Q: What surface does this nanobody cover on its target, an AA1-like domain-containing protein from Coniochaeta sp. 2T2.1?

Target sequence: MHFLTITTTAALLAVLASAAPAPTAKRVAQRTPPQVTLTYTGAADTFFAVSVYADGQPYTIEDNLSVTYVSSNAPAGVTCTSTGIDGSVTVNYGPQEFVPIGPPQTQVEVTCSSY

Starting nanobody: QVQLQESGGGLVQAGGSLRLSCAVSGSVSGISYMGWYRQAPGKQREFVASIKKTGTTLYRDSVKGRFTISRDNAKNTVYLQMNSLKPEDTAVYYCNAAEGSGGWNIVKPSYWGQGTQVTVSS

Predicted structure:
Amino acid sequence: MHFLTITTTAALLAVLASAAPAPTAKRVAQRTPPQVTLTYTGAADTFFAVSVYADGQPYTIEDNLSVTYVSSNAPAGVTCTSTGIDGSVTVNYGPQEFVPIGPPQTQVEVTCSSY
Amino acid sequence: QVQLQESGGGLVQAGGSLRLSCAVSGSVSGISYMGWYRQAPGKQREFVASIKKTGTTLYRDSVKGRFTISRDNAKNTVYLQMNSLKPEDTAVYYCNAAEGSGGWNIVKPSYWGQGTQVTVSS
Repeated sequence: MHFLTITTTAALLAVLASAAPAPTAKRVAQRTPPQVTLTYTGAADTFFAVSVYADGQPYTIEDNLSVTYVSSNAPAGVTCTSTGIDGSVTVNYGPQEFVPIGPPQTQVEVTCSSY
Repeated sequence: QVQLQESGGGLVQAGGSLRLSCAVSGSVSGISYMGWYRQAPGKQREFVASIKKTGTTLYRDSVKGRFTISRDNAKNTVYLQMNSLKPEDTAVYYCNAAEGSGGWNIVKPSYWGQGTQVTVSS
């Protein structure tokens, strides 16, 4: 959200953080990537969720829970790849739920991309 | 704007040690996570270690007991002490950092350094 061009006066961002105004983005030829929520499920009904943009960028997962499944609410055509601490790679194609992570482990990174 | 600057890579013989450093600079109110990844030629980038602002650490199994991650929160600097190095540790090492969520519900993308080469000769 770096679209405060000439008004990219950095001061505006710092002050407004406390007011939570932040709704306005630049209109010029910008497409907001889809927002995707990923839910990671572990033992005993434990879980956590993260929300990321489907922009092809890697997002760090900071929750250390060891997880066995990942669910995605991504629209069709959006693929998410979750990478685990010891090399697991788990892929959700569109809105797939409870895709197994093998073997169970902490996930450290997720990347979502649209086609 | 946030910038990451890595240092400490180099050439070392097997069994040797190196200490990597990564300093985060720029106008950020807090870095909740700092970590290290590595990428060998022809391989996918892989997680090595991470440390949270709270001091909680994670390690890839293949480096546990040999590598130690630490951070200086006042300087926004992360260190990776690498001992008992093996030829399979040869890679470009990338540091990364993530901000806390603030008042937003969506996670921000991580910041990445340009990488530092570590070469372990047999």

A: It covers several strands and their neighboring loops. Nanobody CDR3 runs along the target's Ser51 and Pro58 to Thr60, CDR1 and CDR2 meet target Glu62, and the framework reaches target Ile85, Asp86, Val108 and Glu109. Numbering is sequential along each chain. All structures and outcomes here are computed predictions about the interface, not measurements.

Q: Each design mutates the template, meaning the best nanobody so far, and is compared with it. Does Ala98 to Asp improve binding?

A: No, predicted binding declines sharply. Ala98, in CDR3, only grazes target Thr60 and Glu62, and with Asp the complex cannot be modelled reliably. A larger, negative side chain beside Glu62 plausibly brings crowding and repulsion. The template stays.

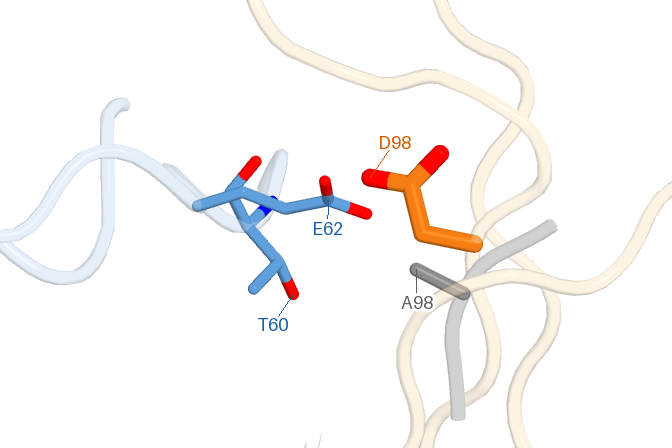
Ala98 to Asp near target Thr60 and Glu62, with the old side chain gray, the new one orange and target residues blue. Each close-up shows one of several predicted models, with close polar atoms joined by dashes; the discussion ignores those that don't recur across predictions.

Q: Is the design with Leu58 to Gln and Val107 to Phe going to bind worse?

A: Yes, far worse by prediction. In the template, CDR2's Leu58 rests against target Asn64 and Ile85, while CDR3's Val107 touches target Tyr59 and pairs backbones with Ser51. No dependable pose emerges. Lost hydrophobic contact or an oversized ring could be responsible, and neither mutation is kept.

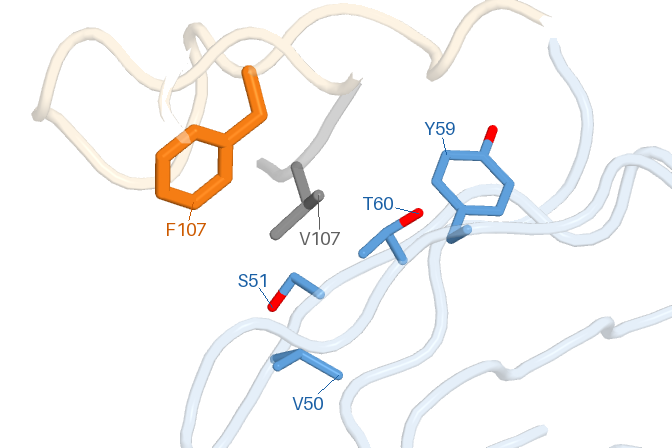
Val107 to Phe, laid onto the earlier pose, with target Val50, Ser51, Tyr59 and Thr60.

Q: Should I expect Leu58 to Ile with Pro109 to Leu to boost binding?

A: No, expect a steep decline, with the nanobody's placement uncertain. Pro109 lies against target Gln57 and Tyr59, and its ring may hold CDR3 in shape. Ile58 stays hydrophobic but branches closer to the backbone, so either mutation could spoil the fit.

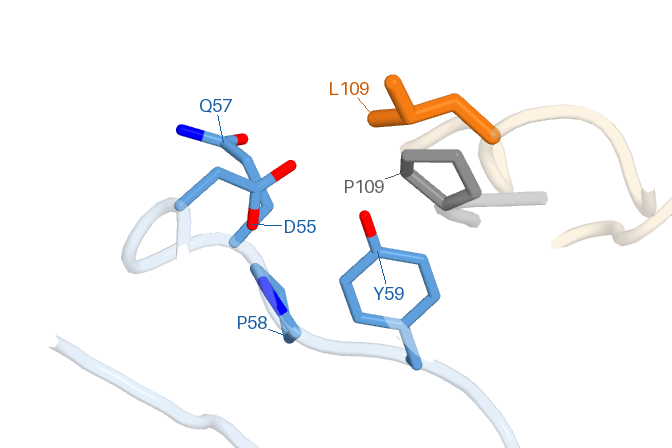
Pro109 to Leu, laid onto the earlier pose, with target Asp55, Gln57, Pro58 and Tyr59.

Q: Summarise the consequence of Leu58 to Lys with Ser110 to Thr.

A: Greatly reduced predicted binding, and no trustworthy pose. Template Ser110 hydrogen-bonds to target Thr60 and pairs backbones with Pro58. Thr keeps the hydroxyl but adds a methyl, while Lys58 brings charge to a contact with hydrophobic target Ile85. Their effects cannot be separated.

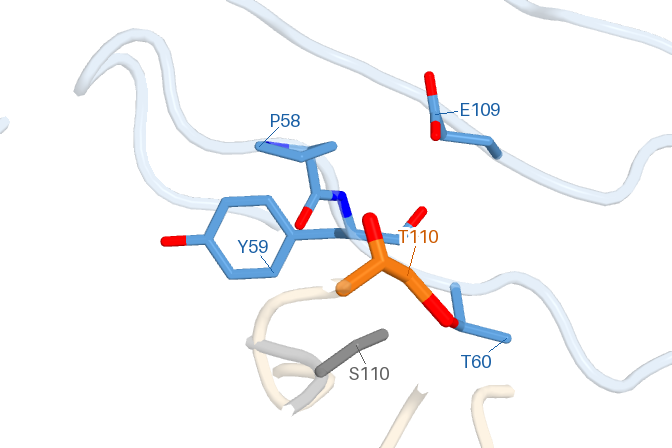
Ser110 to Thr with target Pro58, Tyr59, Thr60 and Glu109.

Q: Does Ser32 to Arg with Val107 to Phe improve on the template?

A: No, predicted binding declines. Ser32, in CDR1, hydrogen-bonds to target Glu62. Arg could in principle pair with that acid, but the pose is too uncertain to tell. Both designs containing Phe107 fare poorly, which casts suspicion on the ring without isolating it.

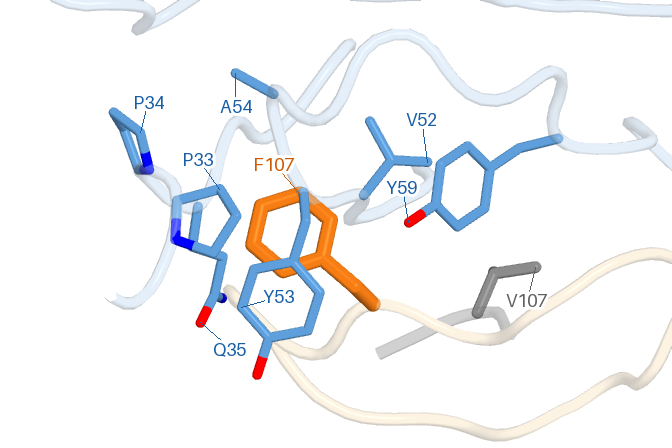
Val107 to Phe, laid onto the earlier pose, with target residues including Gln35, Val52, Tyr53 and Tyr59.

Q: Will Lys52 to Gln with Asn105 to Ser bind worse?

A: Yes, it is predicted to be far worse, with no settled pose. CDR2's Lys52 lies along target Glu62 and hydrogen-bonds to its backbone, whereas CDR3's Asn105 only brushes target Ser51. Removing a positive charge beside the acid may be the greater cost. The starting nanobody remains the template.

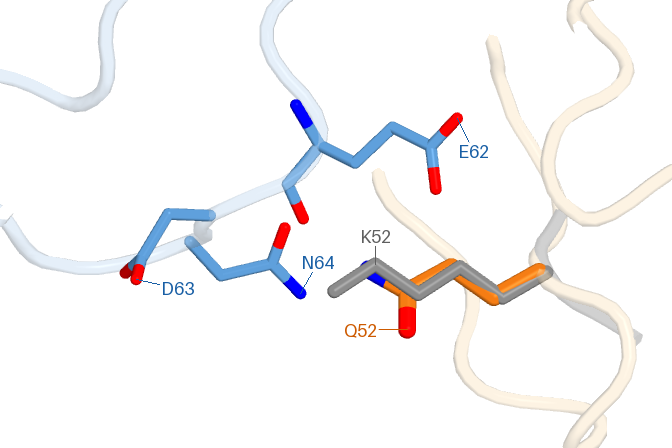
Lys52 to Gln, laid onto the earlier pose, with target Glu62, Asp63 and Asn64.

Q: Should I expect a boost from Val107 to Leu alone?

A: Yes, a large boost is predicted. Leu keeps the backbone bond to target Ser51 and the contact with Tyr59, and also reaches Val50 and Val52. Nanobody Ala98 settles against target Thr60, although Ile106 loses touch with Ser51. Leu seems to fill a hydrophobic patch that Val is too short for and that may not accommodate Phe's rigid ring. This design becomes the template.

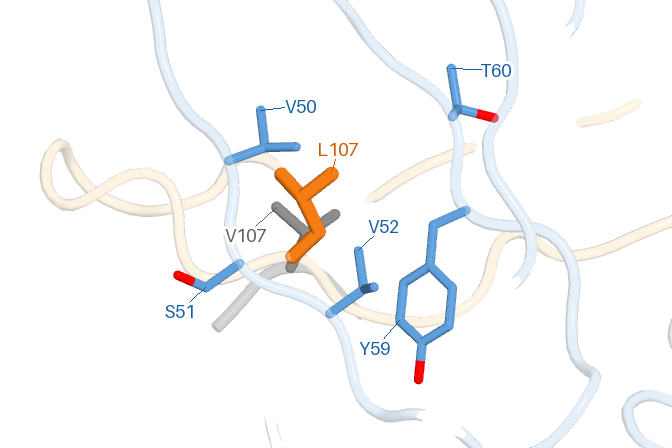
Val107 to Leu, with the old binder laid onto the new pose, beside target Val50, Ser51, Val52, Tyr59 and Thr60.

Q: What is the consequence of Ser32 to Ala with Tyr59 to Lys, both on the nanobody?

A: Reduced predicted binding. Ala32 has no hydroxyl, so the hydrogen bond to target Glu62 gives way to a faint touch. Nanobody position 59, in CDR2, only skims target Ile85 as either Tyr or Lys. The lost bond is the more visible explanation, though it is not tested alone.

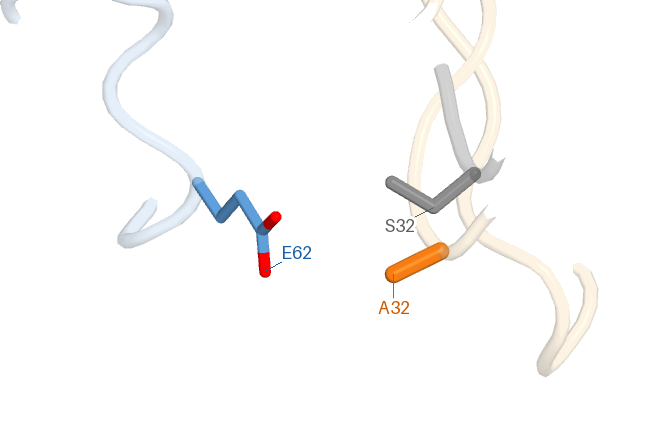
Ser32 to Ala beside target Glu62.

Q: Does Thr56 to Asn with Lys108 to Arg improve binding?

A: No, predicted binding falls a long way. CDR2's Thr56 has a marginal contact with target Asn64 that Asn does not sustain, and CDR3's position 108 just grazes target Tyr59 either way. These small differences do not explain the drop.

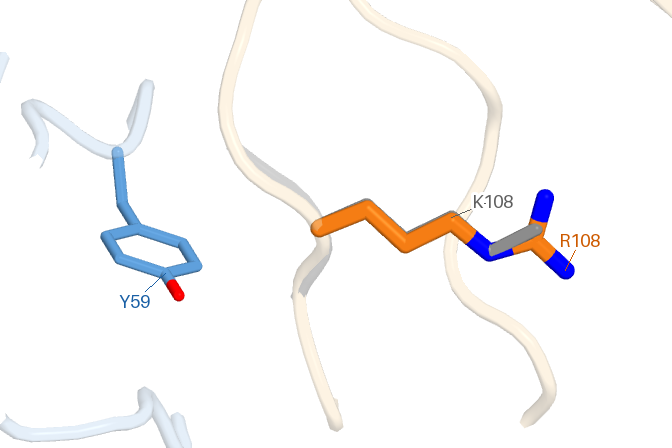
Lys108 to Arg beside target Tyr59.

Q: Is Ala98 to Arg going to bind worse?

A: Yes, much worse in the prediction. Where Ala simply rests on target Thr60, Arg hydrogen-bonds to that residue's backbone and forms a salt bridge with Glu62. However, nanobody Pro109 loses target Gln57, and Ser110 loses its bonds to target Pro58. The long side chain appears to push CDR3 out of place. Since Asp also fares badly, this position probably needs to stay small and neutral.

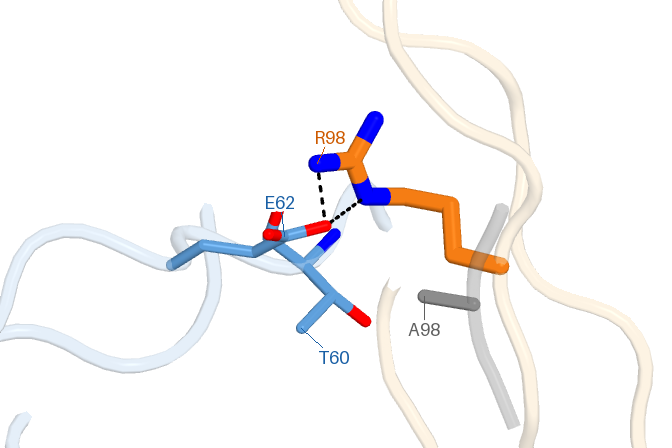
Ala98 to Arg with target Thr60 and Glu62.

Q: Should I expect Trp104 to Ser with Asn105 to Arg to boost binding?

A: Yes, a boost is likely. In this template, Asn105 pairs backbones with target Ser51. Arg keeps that pairing, adds a further hydrogen bond to Ser51 and stretches across target Thr37, Ala49 and Val50. Position 104, also in CDR3, has no lasting target contact as Trp or Ser, but could influence the loop's shape. The credit cannot be assigned from this design, and both mutations enter the template.

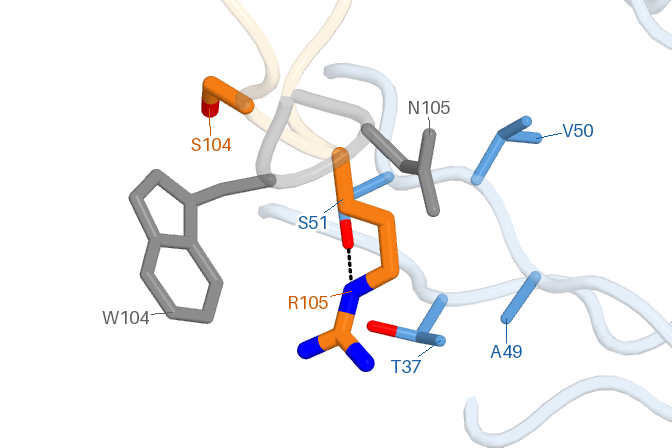
Asn105 to Arg and Trp104 to Ser with target Thr37, Ala49, Val50 and Ser51.

Q: Summarise the effect of Thr54 to Asp with Lys108 to Tyr.

A: Essentially unaltered predicted binding. Position 54, in CDR2, makes no steady contact before or after, and Tyr108 brushes target Tyr59 as lightly as Lys does. Both sit at the margins, which fits the result. The template is unchanged.

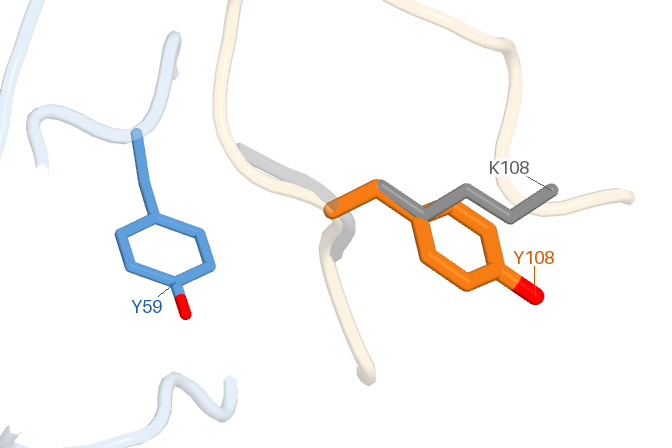
Lys108 to Tyr, with the old binder laid onto the new pose, beside target Tyr59.

Q: Does Tyr33 to Trp with Leu58 to Ile improve binding?

A: No, predicted binding declines. CDR1's Tyr33 touches target Thr60 and Glu62, but Trp retains only Glu62. Ile58 keeps target Ile85 and loses Asn64. Nanobody Ser32 and Lys52 also lose their hydrogen bonds to Glu62, so the bulkier ring may be disturbing that polar cluster, though Ile58 could share the blame.

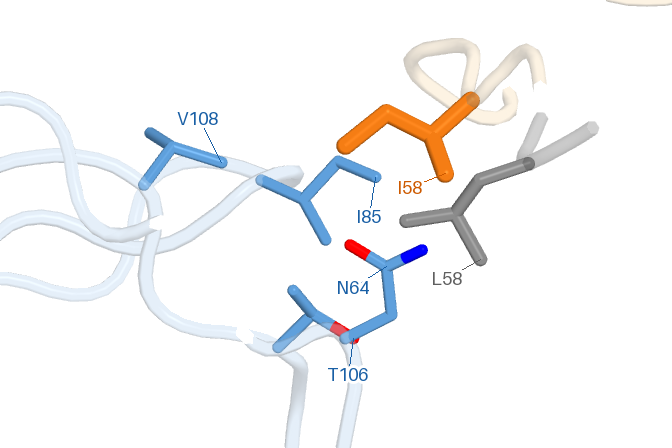
Leu58 to Ile with target Asn64, Ile85, Thr106 and Val108.

Q: Will Arg105 to Ser with Lys108 to Gly bind worse?

A: Yes, far worse by prediction, and no reliable pose is found. Ser is probably too short to cover target Thr37, Ala49 and Val50 as Arg does. Gly108 gives up little direct contact, but may loosen CDR3 between Leu107 and Pro109.

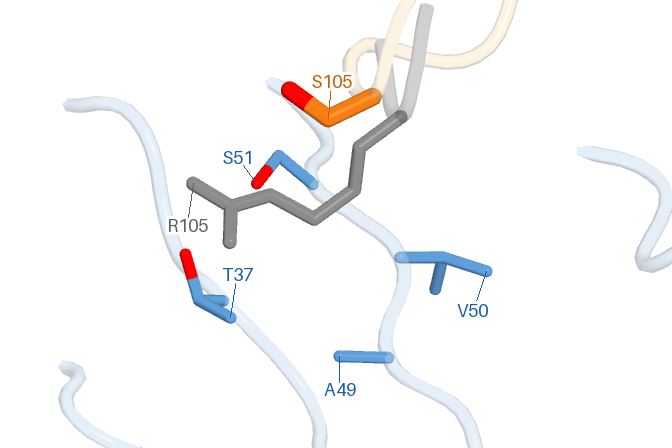
Arg105 to Ser with target Thr37, Ala49, Val50 and Ser51.

Q: Should I expect a boost from returning Arg105 to Asn?

A: No, expect about the same binding. Asn loses target Thr37 and the extra bond to Ser51, but keeps the backbone pairing, touches Ala49 and Val50, and hydrogen-bonds to the Ala49 backbone. Arg's charge therefore seems dispensable, and Ser104 may have contributed to the earlier gain. The template keeps Arg.

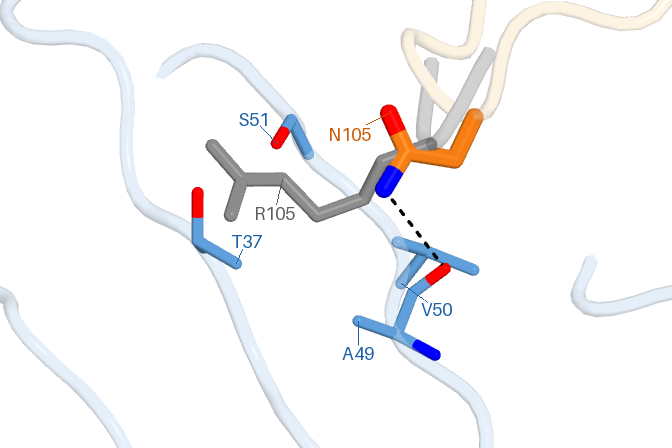
Arg105 to Asn with target Thr37, Ala49, Val50 and Ser51.

Q: What is the consequence of Arg105 to Lys with Pro109 to Tyr?

A: Greatly reduced predicted binding. Lys105 retains only the backbone pairing with target Ser51, and Tyr109 keeps target Gln57 but loses Tyr59. Nanobody Leu107 gains target Ile61, yet Asn96 loses its hydrogen bond to target Thr60, and Ser110 loses one to Pro58. CDR3 seems to shift, and either mutation could contribute.

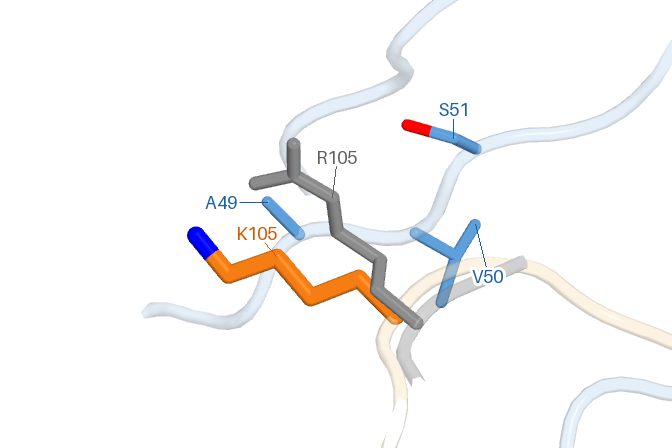
Arg105 to Lys, with the old binder laid onto the new pose, beside target Ala49, Val50 and Ser51.

Q: Does Arg105 to Ser with Ser110 to Asn improve binding?

A: No, predicted binding drops steeply. Ser105 holds the backbone pairing with target Ser51 but leaves Thr37, Ala49 and Val50 uncovered. Asn110 touches target Tyr59 and hydrogen-bonds to Thr60, while giving up the bonds to Pro58. As with Arg98, new bonds apparently fail to make up for losing that backbone anchor, although Ser105 may also be costly.

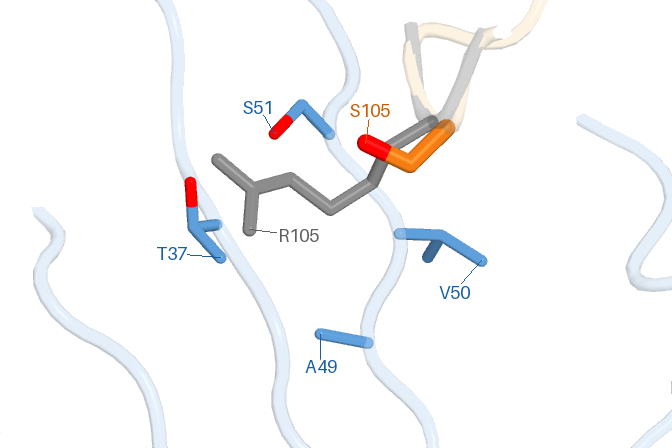
Arg105 to Ser with target Thr37, Ala49, Val50 and Ser51.

Q: Is Tyr33 to Thr with Lys108 to Tyr going to bind worse?

A: No, it is predicted to bind better. Thr33 gives up the ring's contact with target Thr60, but stays against Glu62 and adds a hydrogen bond to it. Nanobody Ser110 trades a bond to the target's Pro58 backbone for one to the Thr60 backbone, while keeping its main-chain pairing with Pro58. Asn96 loses its bond to Thr60. Tyr108 still only grazes target Tyr59, so Thr33 is the likelier contributor, though it is not isolated. Both join the template.

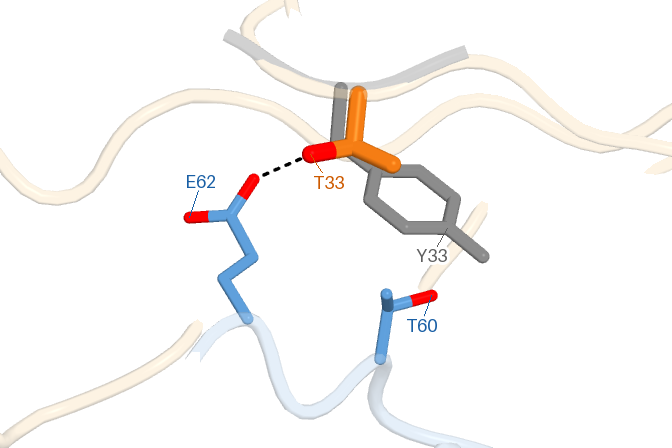
Tyr33 to Thr with target Thr60 and Glu62.

Q: Should I expect Thr33 to Tyr with Arg105 to Thr to boost binding?

A: No, expect a decline. Tyr33 regains target Thr60, and nanobody Asn96 bonds to it again, but position 33 loses its hydrogen bond to Glu62. Thr105 matches what Arg does in this template, touching target Ala49 and Val50 and pairing with Ser51. That points to position 33 as the cause, without proving it.

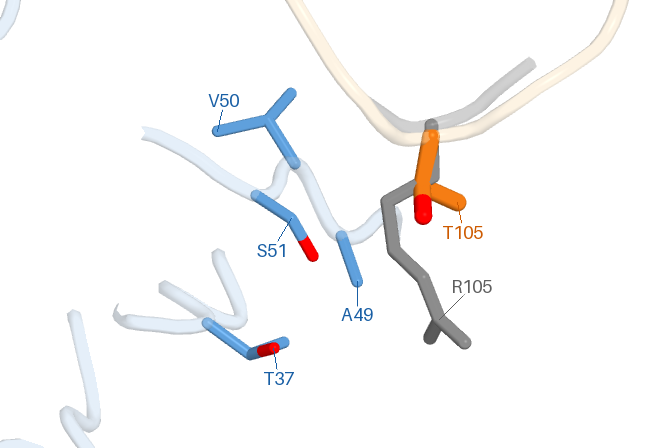
Arg105 to Thr with target Thr37, Ala49, Val50 and Ser51.

Q: Which design is best overall?

A: The one carrying Tyr33 to Thr, Trp104 to Ser, Asn105 to Arg, Val107 to Leu and Lys108 to Tyr. It is predicted to bind far better than the start, with a confidently modelled interface.

Final nanobody: QVQLQESGGGLVQAGGSLRLSCAVSGSVSGISTMGWYRQAPGKQREFVASIKKTGTTLYRDSVKGRFTISRDNAKNTVYLQMNSLKPEDTAVYYCNAAEGSGGSRILYPSYWGQGTQVTVSS

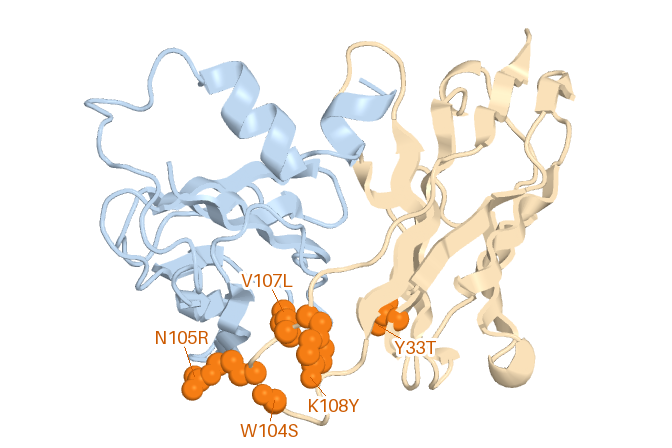
The whole final complex, with the target pale blue, the binder pale orange and side chains that differ from the start as orange spheres.

Q: What does this target want from a binder?

A: The predictions favor a CDR3 whose backbone pairs with target Ser51, through positions 105 and 107, and with target Pro58, through Ser110. The clearest side-chain preference is Leu107, an aliphatic residue long enough to reach target Val50, Val52 and Tyr59. Position 105 does well covering target Ala49 and Val50, as Arg or Asn. Small Ala98 and Ser110 suit target Thr60, and Pro109 suits Gln57 and Tyr59.

Around target Glu62, the predictions favor small hydroxyl side chains at nanobody positions 32 and 33, alongside Lys52. Leu58 is worth keeping against target Asn64 and Ile85. The framework contacts are never varied but persist: nanobody Arg45 forms a salt bridge with target Glu109, Phe47 meets Ile85 and Val108, Arg60 and Asp61 meet Asp86, and Trp112 meets Pro58.

The predictions argue against large or charged residues at 98. Less certainly, because these mutations come in pairs, they disfavor Phe107, Trp33, Ser or Lys at 105, and replacing Leu58, Pro109 or Ser110. Above all, avoid gaining a salt bridge or hydrogen bond at the expense of CDR3's backbone pairing.